Student: The target is the ribonuclease VapC from Pseudomonadota: MVSGYLLDTNMLIAAIKGRSPVREKLETVDASQLLVSPIVLGELLTGVEKSQRRSSNRKRLLDVLTGLRMVDLQPEVAVLYGQVRAALESAGTPIGANDLWIAAHALSLEAVVVTDNEREFCRVSGLNVENWLV

The starting minibinder is: MSSSWREQSSRMSDEELRELFRQRAAEEEEARAQDPFDDDDDFDNPNMFLYLFVFLIFLELKERERRRQ

Folding the sequences together gives this model.
Amino acid sequence: MVSGYLLDTNMLIAAIKGRSPVREKLETVDASQLLVSPIVLGELLTGVEKSQRRSSNRKRLLDVLTGLRMVDLQPEVAVLYGQVRAALESAGTPIGANDLWIAAHALSLEAVVVTDNEREFCRVSGLNVENWLV
Amino acid sequence: MSSSWREQSSRMSDEELRELFRQRAAEEEEARAQDPFDDDDDFDNPNMFLYLFVFLIFLELKERERRRQ
Repeated sequence: MVSGYLLDTNMLIAAIKGRSPVREKLETVDASQLLVSPIVLGELLTGVEKSQRRSSNRKRLLDVLTGLRMVDLQPEVAVLYGQVRAALESAGTPIGANDLWIAAHALSLEAVVVTDNEREFCRVSGLNVENWLV
Repeated sequence: MSSSWREQSSRMSDEELRELFRQRAAEEEEARAQDPFDDDDDFDNPNMFLYLFVFLIFLELKERERRRQ
């Protein structure tokens, strides 16, 4: 049973921009199933802080987030993070640090990661991955 | 218009919100057609403010649909 969809940063940006087929997929999914990790929020806020219109961009982004379900990083995410990282390093197939947190977060939620970086996320054992840009 | 989105949207009927979406989505499609290839500085793209607004309207319409069920 899928408890939700955890969108990575690129996928959330594509959704915001109204890119097909991402917006079409969003129309079929219940709003309660759309999950956002603090890791993804941090990456979006980095883009806002680098922008010339910092205040207005921040305000509009935070408004958008009130329409999405933010899911906290509970301590058990760190346990999964350690397990996943150790397995990937032992296999010689590391993934990016933020992607590792996103993967661990999705595992803890029993959620599907929605990403266009299937190659890296599919390295994580037990993780369900979808790409809504195809 | 300076009102918060929450305040602004709460004053709109479903029909008014759907009409706003149609208008802004048409602007979005036109803006996207003129948007050059550029994926690095999204928040400096002046169209990003429009994209965010259309997405806000989209999310509000989805929330209203959920509440009907």

Tutor: All the structures and effects on binding discussed here are computed predictions, not laboratory measurements.

Student: What happens if the binder's methionine 48 goes to tyrosine and lysine 62 to alanine?

Tutor: Predicted affinity is far lower. In the starting design, our reference, Met48 rests against target Lys17, and Lys62 hydrogen-bonds to the backbone of target Leu26, Glu27 and Val29. Alanine cannot make those bonds, but the mutant has no reliable placement on the target, so its contacts cannot be read.

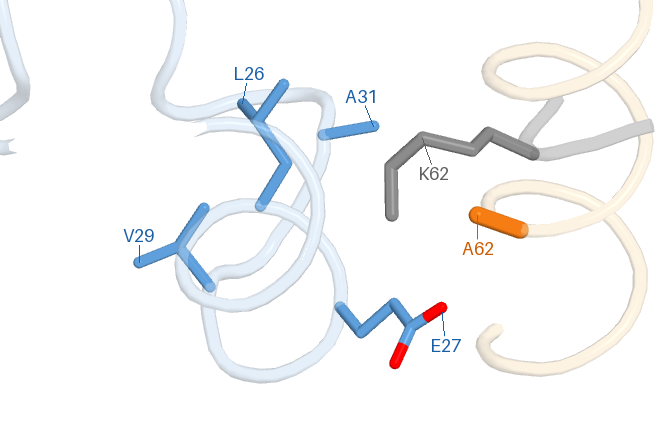
Lysine 62 to alanine near target Leu26, Glu27 and Val29, with the old side chain gray, the new one orange and target residues blue. Only one of the repeated predictions is pictured each time, with dashes for its possible hydrogen bonds; only those that persist from model to model count as bonds in the text.

Student: What about methionine 48 to threonine with phenylalanine 53 to serine?

Tutor: That is predicted to diminish binding. Both sit in the binder's third helix, where Met48 lies against target Lys17 and Phe53 against target Arg60. Thr48 only grazes target Asn57, and Ser53 only grazes Arg60. Small polar residues probably cover the hydrocarbon stems of lysine and arginine poorly.

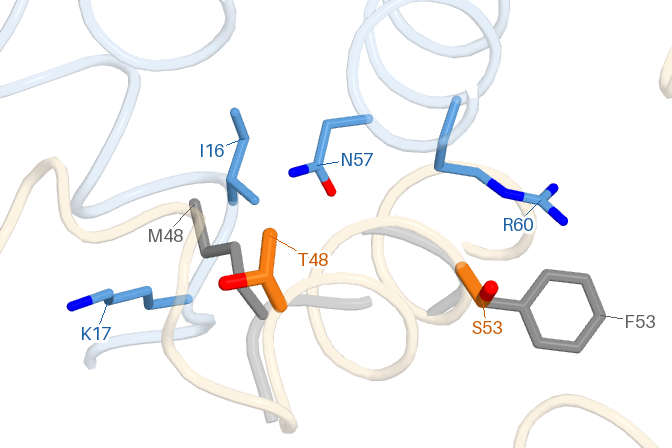
Methionine 48 to threonine and phenylalanine 53 to serine, with target Lys17, Asn57 and Arg60.

Student: And phenylalanine 37 to aspartate with leucine 52 to methionine?

Tutor: This design ranks higher and becomes the reference, with both mutations. Met52 keeps leucine's contacts with target Ile16, Arg60 and Val64 and also reaches Leu61, plausibly because it is longer and more flexible. Binder Arg32 adds a hydrogen bond to the backbone of target Gly18. Loop position 37 has no lasting target contact either way, though its contribution cannot be separated.

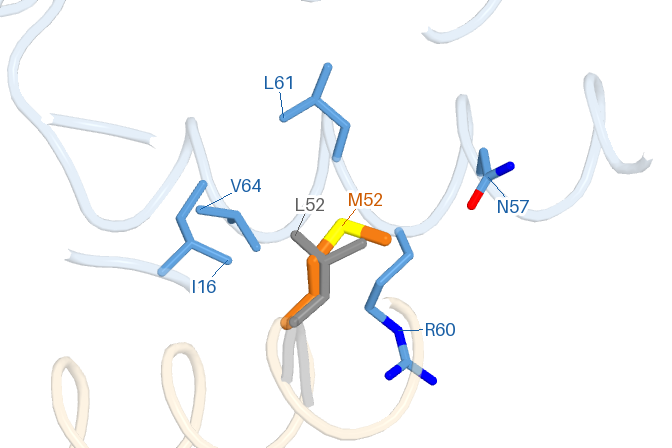
Leucine 52 to methionine among target Ile16, Arg60, Leu61 and Val64.

Student: How do tyrosine 51 to phenylalanine and leucine 56 to isoleucine fare?

Tutor: Predicted affinity is about the same, so the reference stays. Phe51 still lies against target Ile16 and Lys17, and Ile56 against target Asp63 and Val64. The tyrosine hydroxyl and the branching of the leucine seem to matter little.

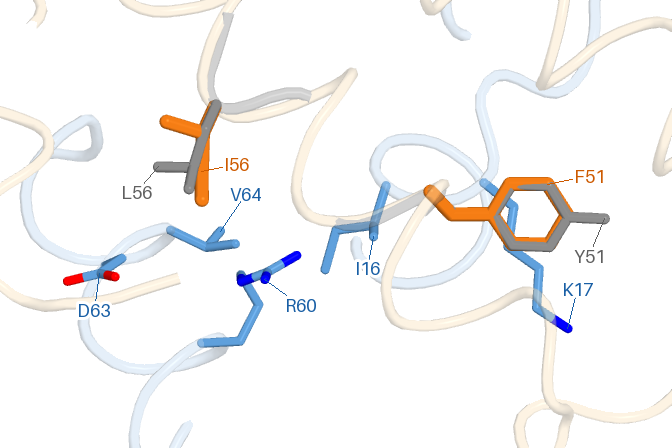
Tyrosine 51 to phenylalanine and leucine 56 to isoleucine, with target Ile16, Lys17, Asp63 and Val64.

Student: Suppose tryptophan 5 goes to histidine and aspartate 44 to leucine.

Tutor: The pair is predicted to impair binding severely. Asp44, in the binder's loop, touches target Ser51 and hydrogen-bonds to the backbone of Gln52. Leucine has no polar group for that bond and meets target Asn57 instead, while binder Phe43 loses target Gly47 and Val48. His5 gives up only a faint touch on target Asp63, so the disturbed loop is the likelier cause.

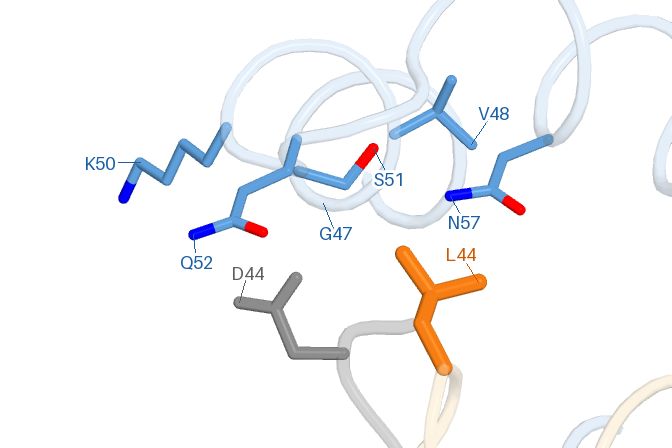
Aspartate 44 to leucine near target Ser51, Gln52 and Asn57.

Student: What of methionine 48 to valine with phenylalanine 53 to glutamine?

Tutor: It ranks far lower. The old residues cover target Lys17 and Arg60, whereas neither new one holds a target contact. Binder Asp42 also loses its salt bridge to Lys17. Valine is hydrophobic but short, so reach may matter at position 48.

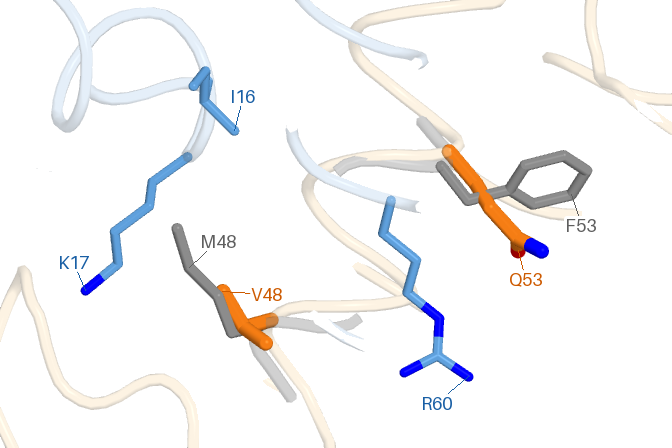
Methionine 48 to valine and phenylalanine 53 to glutamine, with target Ile16, Lys17 and Arg60.

Student: Then arginine 32 to histidine and phenylalanine 43 to tyrosine?

Tutor: Predicted affinity is lower. Arg32, in the second helix, hydrogen-bonds to the backbone of target Lys17 and Gly18; the shorter histidine keeps only the Lys17 bond. Tyr43 stays against target Gly47, Val48 and Asn57, but trades phenylalanine's backbone bond with Asn57 for a bond to the backbone of target Leu44. Binder Asp44 gains hydrogen bonds while Asp42 loses its salt bridge, so the cause is unclear.

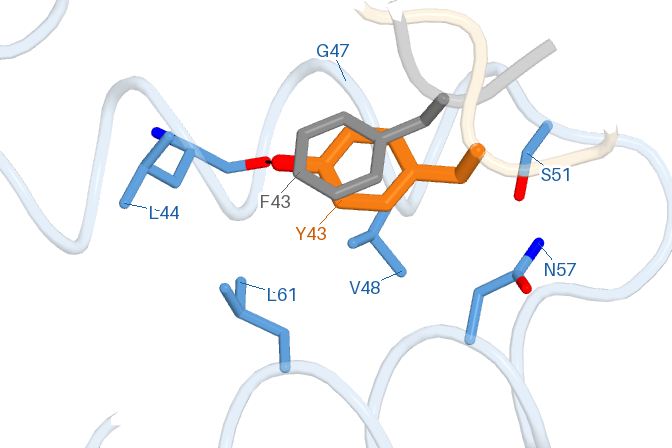
Phenylalanine 43 to tyrosine among target Leu44, Gly47, Val48 and Asn57.

Student: How about phenylalanine 49 to threonine with leucine 56 to glutamine?

Tutor: Predicted binding is essentially unchanged, and the reference stands. Thr49 still touches target Arg60 but loses the backbone hydrogen bond to it and the contact with Ser56. Gln56 keeps target Val64 and lets go of Asp63. Both positions appear tolerant of polar residues.

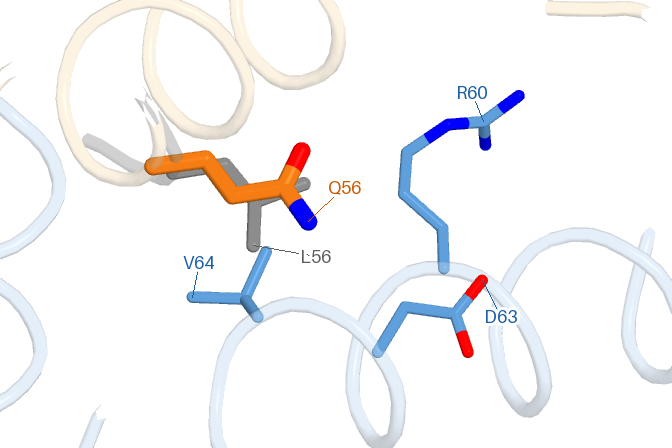
Leucine 56 to glutamine beside target Asp63 and Val64.

Student: And methionine 48 to tyrosine with phenylalanine 53 to aspartate?

Tutor: These are predicted to diminish binding. Tyr48 keeps methionine's contact with target Lys17, but Asp53 loses phenylalanine's contact with target Arg60 and forms no salt bridge in its place. That suggests Arg60 is better served here by a broad nonpolar face than by an opposite charge, although the binder's loop contacts also rearrange.

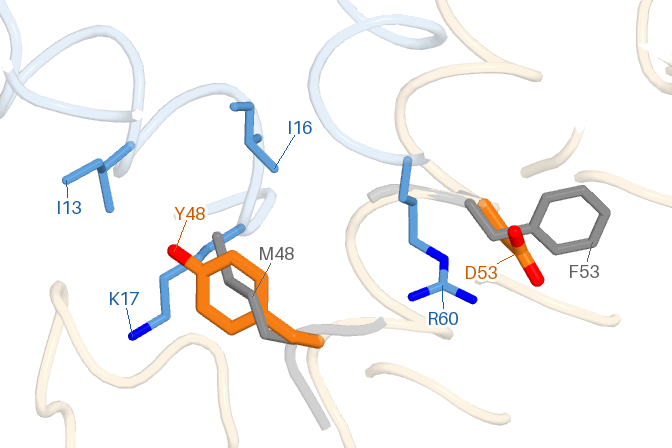
Methionine 48 to tyrosine and phenylalanine 53 to aspartate, with target Lys17 and Arg60.

Student: What do phenylalanine 21 to tyrosine and glutamate 28 to valine do?

Tutor: The design ranks about level with the reference and is not kept. Val28 gives up glutamate's salt bridge to target Arg23, while Tyr21 turns a faint touch on that arginine into a hydrogen bond. One may offset the other, or neither may matter much.

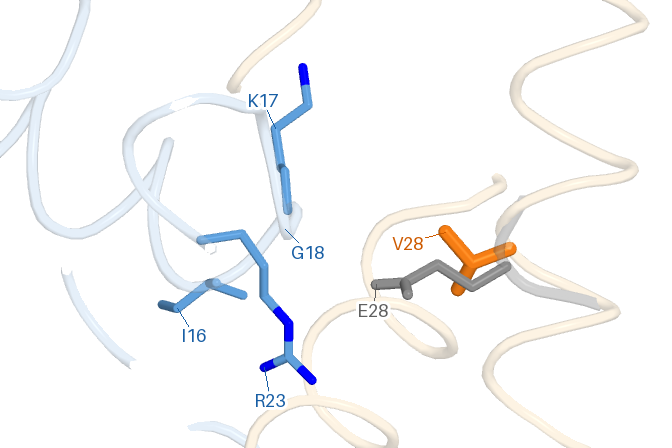
Glutamate 28 to valine near target Lys17 and Arg23.

Student: And tryptophan 5 to tyrosine with aspartate 37 to glutamate?

Tutor: Predicted affinity hardly moves, so neither is kept. In the first helix, Trp5 brushes target Asp63, whereas Tyr5 leans on target Arg60. Position 37 stays without a lasting target contact. Both swaps preserve the side chain's character, which may explain the tolerance.

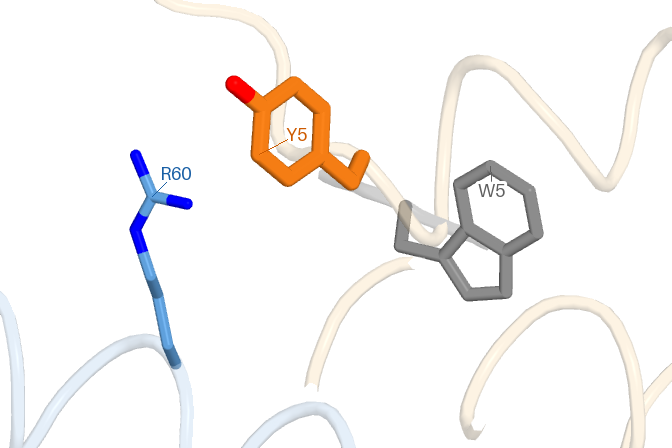
Tryptophan 5 to tyrosine near target Arg60, with the old binder laid onto the new pose.

Student: What about glutamate 28 to valine with phenylalanine 49 to tyrosine?

Tutor: Again it ranks about the same, leaving the reference in place. Tyr49 keeps the contacts with target Ser56 and Arg60 and adds a hydrogen bond to Arg60. Val28 loses the salt bridge to target Arg23, this time with no Tyr21 to compensate, so that bridge looks dispensable.

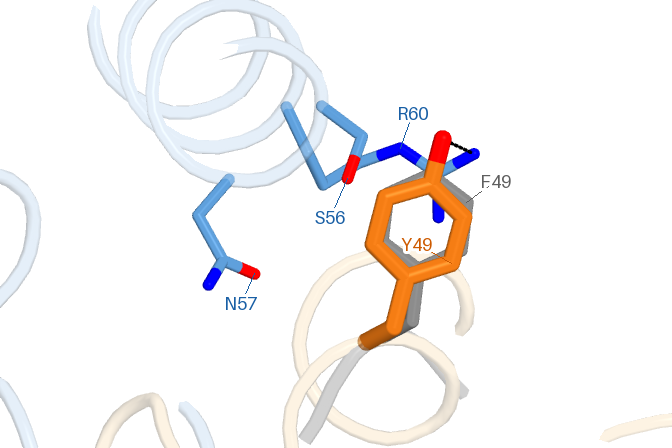
Phenylalanine 49 to tyrosine beside target Ser56 and Arg60.

Student: How do methionine 1 to glutamine and aspartate 39 to tyrosine fare?

Tutor: They are predicted to improve binding, and both enter the reference. Neither position has a lasting target contact before or after, so direct contacts do not explain it. Elsewhere in the binder's loop, Asp37 gains a salt bridge to target Lys17, Asp41 meets target Gly47, and Phe43 reaches target Ile13. Removing a charge from this very acidic loop may let it settle differently.

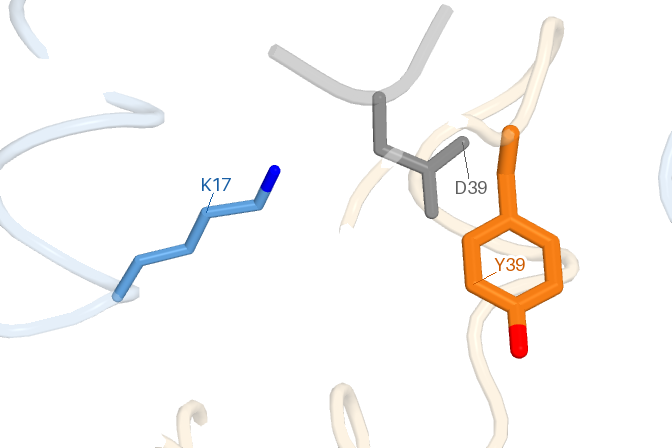
Aspartate 39 to tyrosine, with target Lys17.

Student: What if arginine 6 goes to serine and tyrosine 39 back to aspartate?

Tutor: Predicted affinity is lower. Ser6 loses arginine's light touch on target Thr66, and Asp39 only skims target Lys17. The loop contacts just gained all disappear although Gln1 remains. This supports an indirect role for Tyr39, without excluding a cost from Ser6.

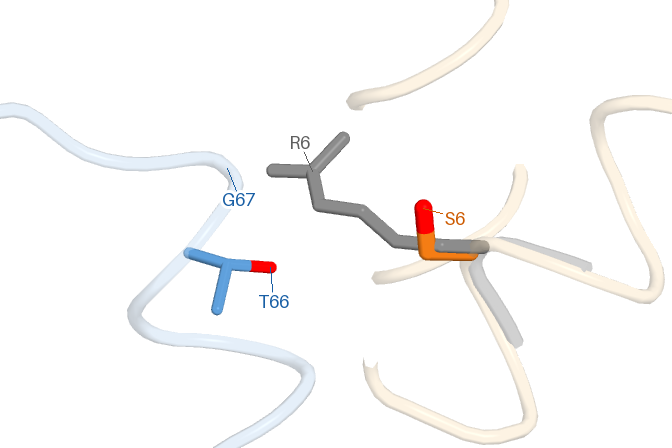
Arginine 6 to serine near target Thr66 and Gly67.

Student: And methionine 52 back to leucine, with lysine 62 to alanine?

Tutor: That is predicted to impair binding greatly. Leu52 no longer reaches target Leu61, and Ala62 loses the hydrogen bonds to the backbone of target Leu26 and Val29. Both designs containing Ala62 fall steeply, suggesting that the lysine's amino group anchors this end of the helix, though each has a second mutation.

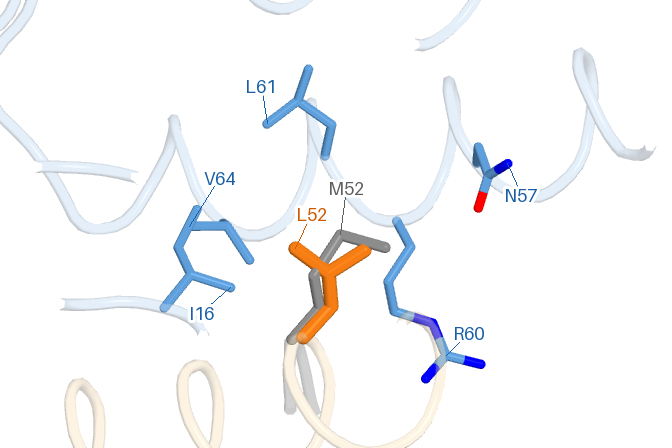
Methionine 52 to leucine among target Ile16, Arg60, Leu61 and Val64.

Student: What about phenylalanine 21 to tyrosine with aspartate 41 to leucine?

Tutor: It ranks lower. Tyr21 again hydrogen-bonds to target Arg23. Asp41 lies against target Gly47, whereas Leu41 moves onto target Ile13, Ile16 and Lys17, and binder Asp37 loses its salt bridge to Lys17. Since Tyr21 is tolerated in an earlier design, leucine probably pulls the loop into a less favorable arrangement despite its new hydrophobic contacts.

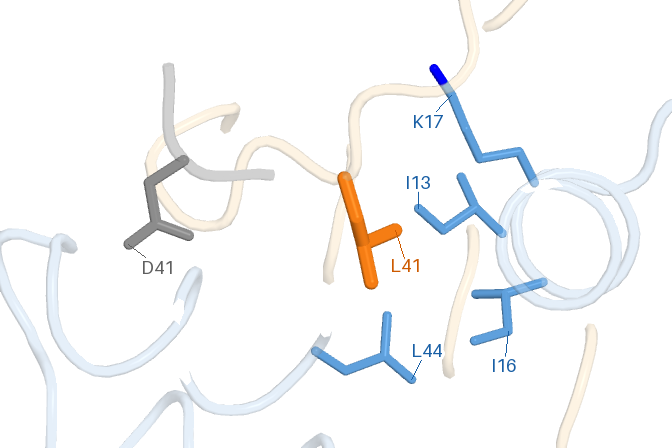
Aspartate 41 to leucine near target Ile13, Ile16 and Lys17, with the old binder laid onto the new pose.

Student: And glutamate 28 to glutamine with methionine 48 to proline?

Tutor: Predicted affinity is much lower. Gln28 loses the salt bridge to target Arg23. Met48 covers target Ile16 and Lys17, but Pro48 touches target Ile13 instead, and the whole binder shifts. Proline is the likelier cause, since it lacks methionine's reach and constrains the helix backbone, while the bridge seems expendable in earlier designs.

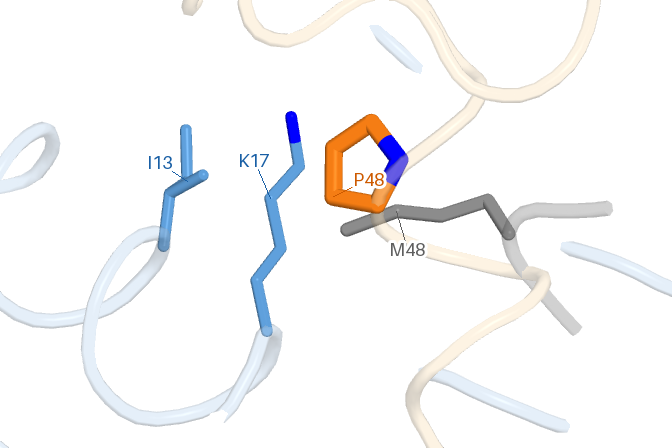
Methionine 48 to proline near target Ile13 and Lys17, with the old binder laid onto the new pose.

Student: Which design is best overall?

Tutor: The one carrying methionine 1 to glutamine, phenylalanine 37 to aspartate, aspartate 39 to tyrosine and leucine 52 to methionine. It ranks far higher than the start, and its interface is predicted with confidence: QSSSWREQSSRMSDEELRELFRQRAAEEEEARAQDPDDYDDDFDNPNMFLYMFVFLIFLELKERERRRQ

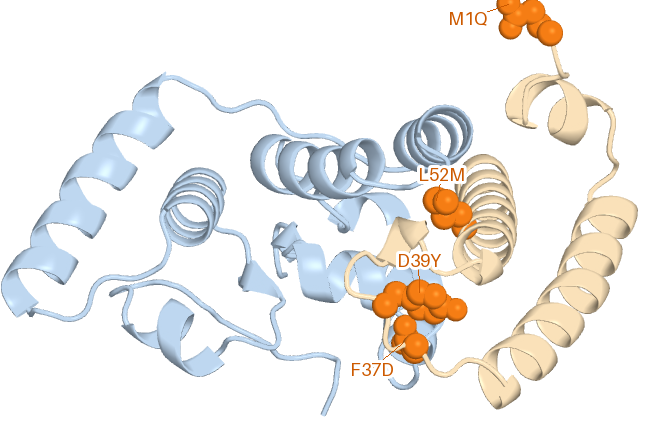
The final complex, with the target pale blue, the binder pale orange and side chains that differ from the start as orange spheres.

Student: So what does this target want from a binder?

Tutor: The predictions favor a hydrophobic helix face over target Ile16, Leu26, Leu61, Val64 and Leu68. Binder Met52 reaches into this patch, with an aromatic ring at 51 alongside; Phe55, Phe58 and Leu59 extend the face but are untested. Long or broad nonpolar side chains, Met48 and Phe53, appear to suit the stems of target Lys17 and Arg60.

Around that face, the predictions favor binder Lys62, Arg32 and Asp44 hydrogen-bonding to the target's backbone, Phe43 against target Gly47 and Val48, and a loop with Tyr39 whose Asp37 and Asp42 pair with target Lys17. Binder positions 28, 49 and 56 seem forgiving.

Because the mutations come in pairs, individual roles remain inferences. Still, the predictions argue against alanine at 62, short residues or proline at 48, polar residues at 53, and leucine in place of the loop aspartates at 41 and 44.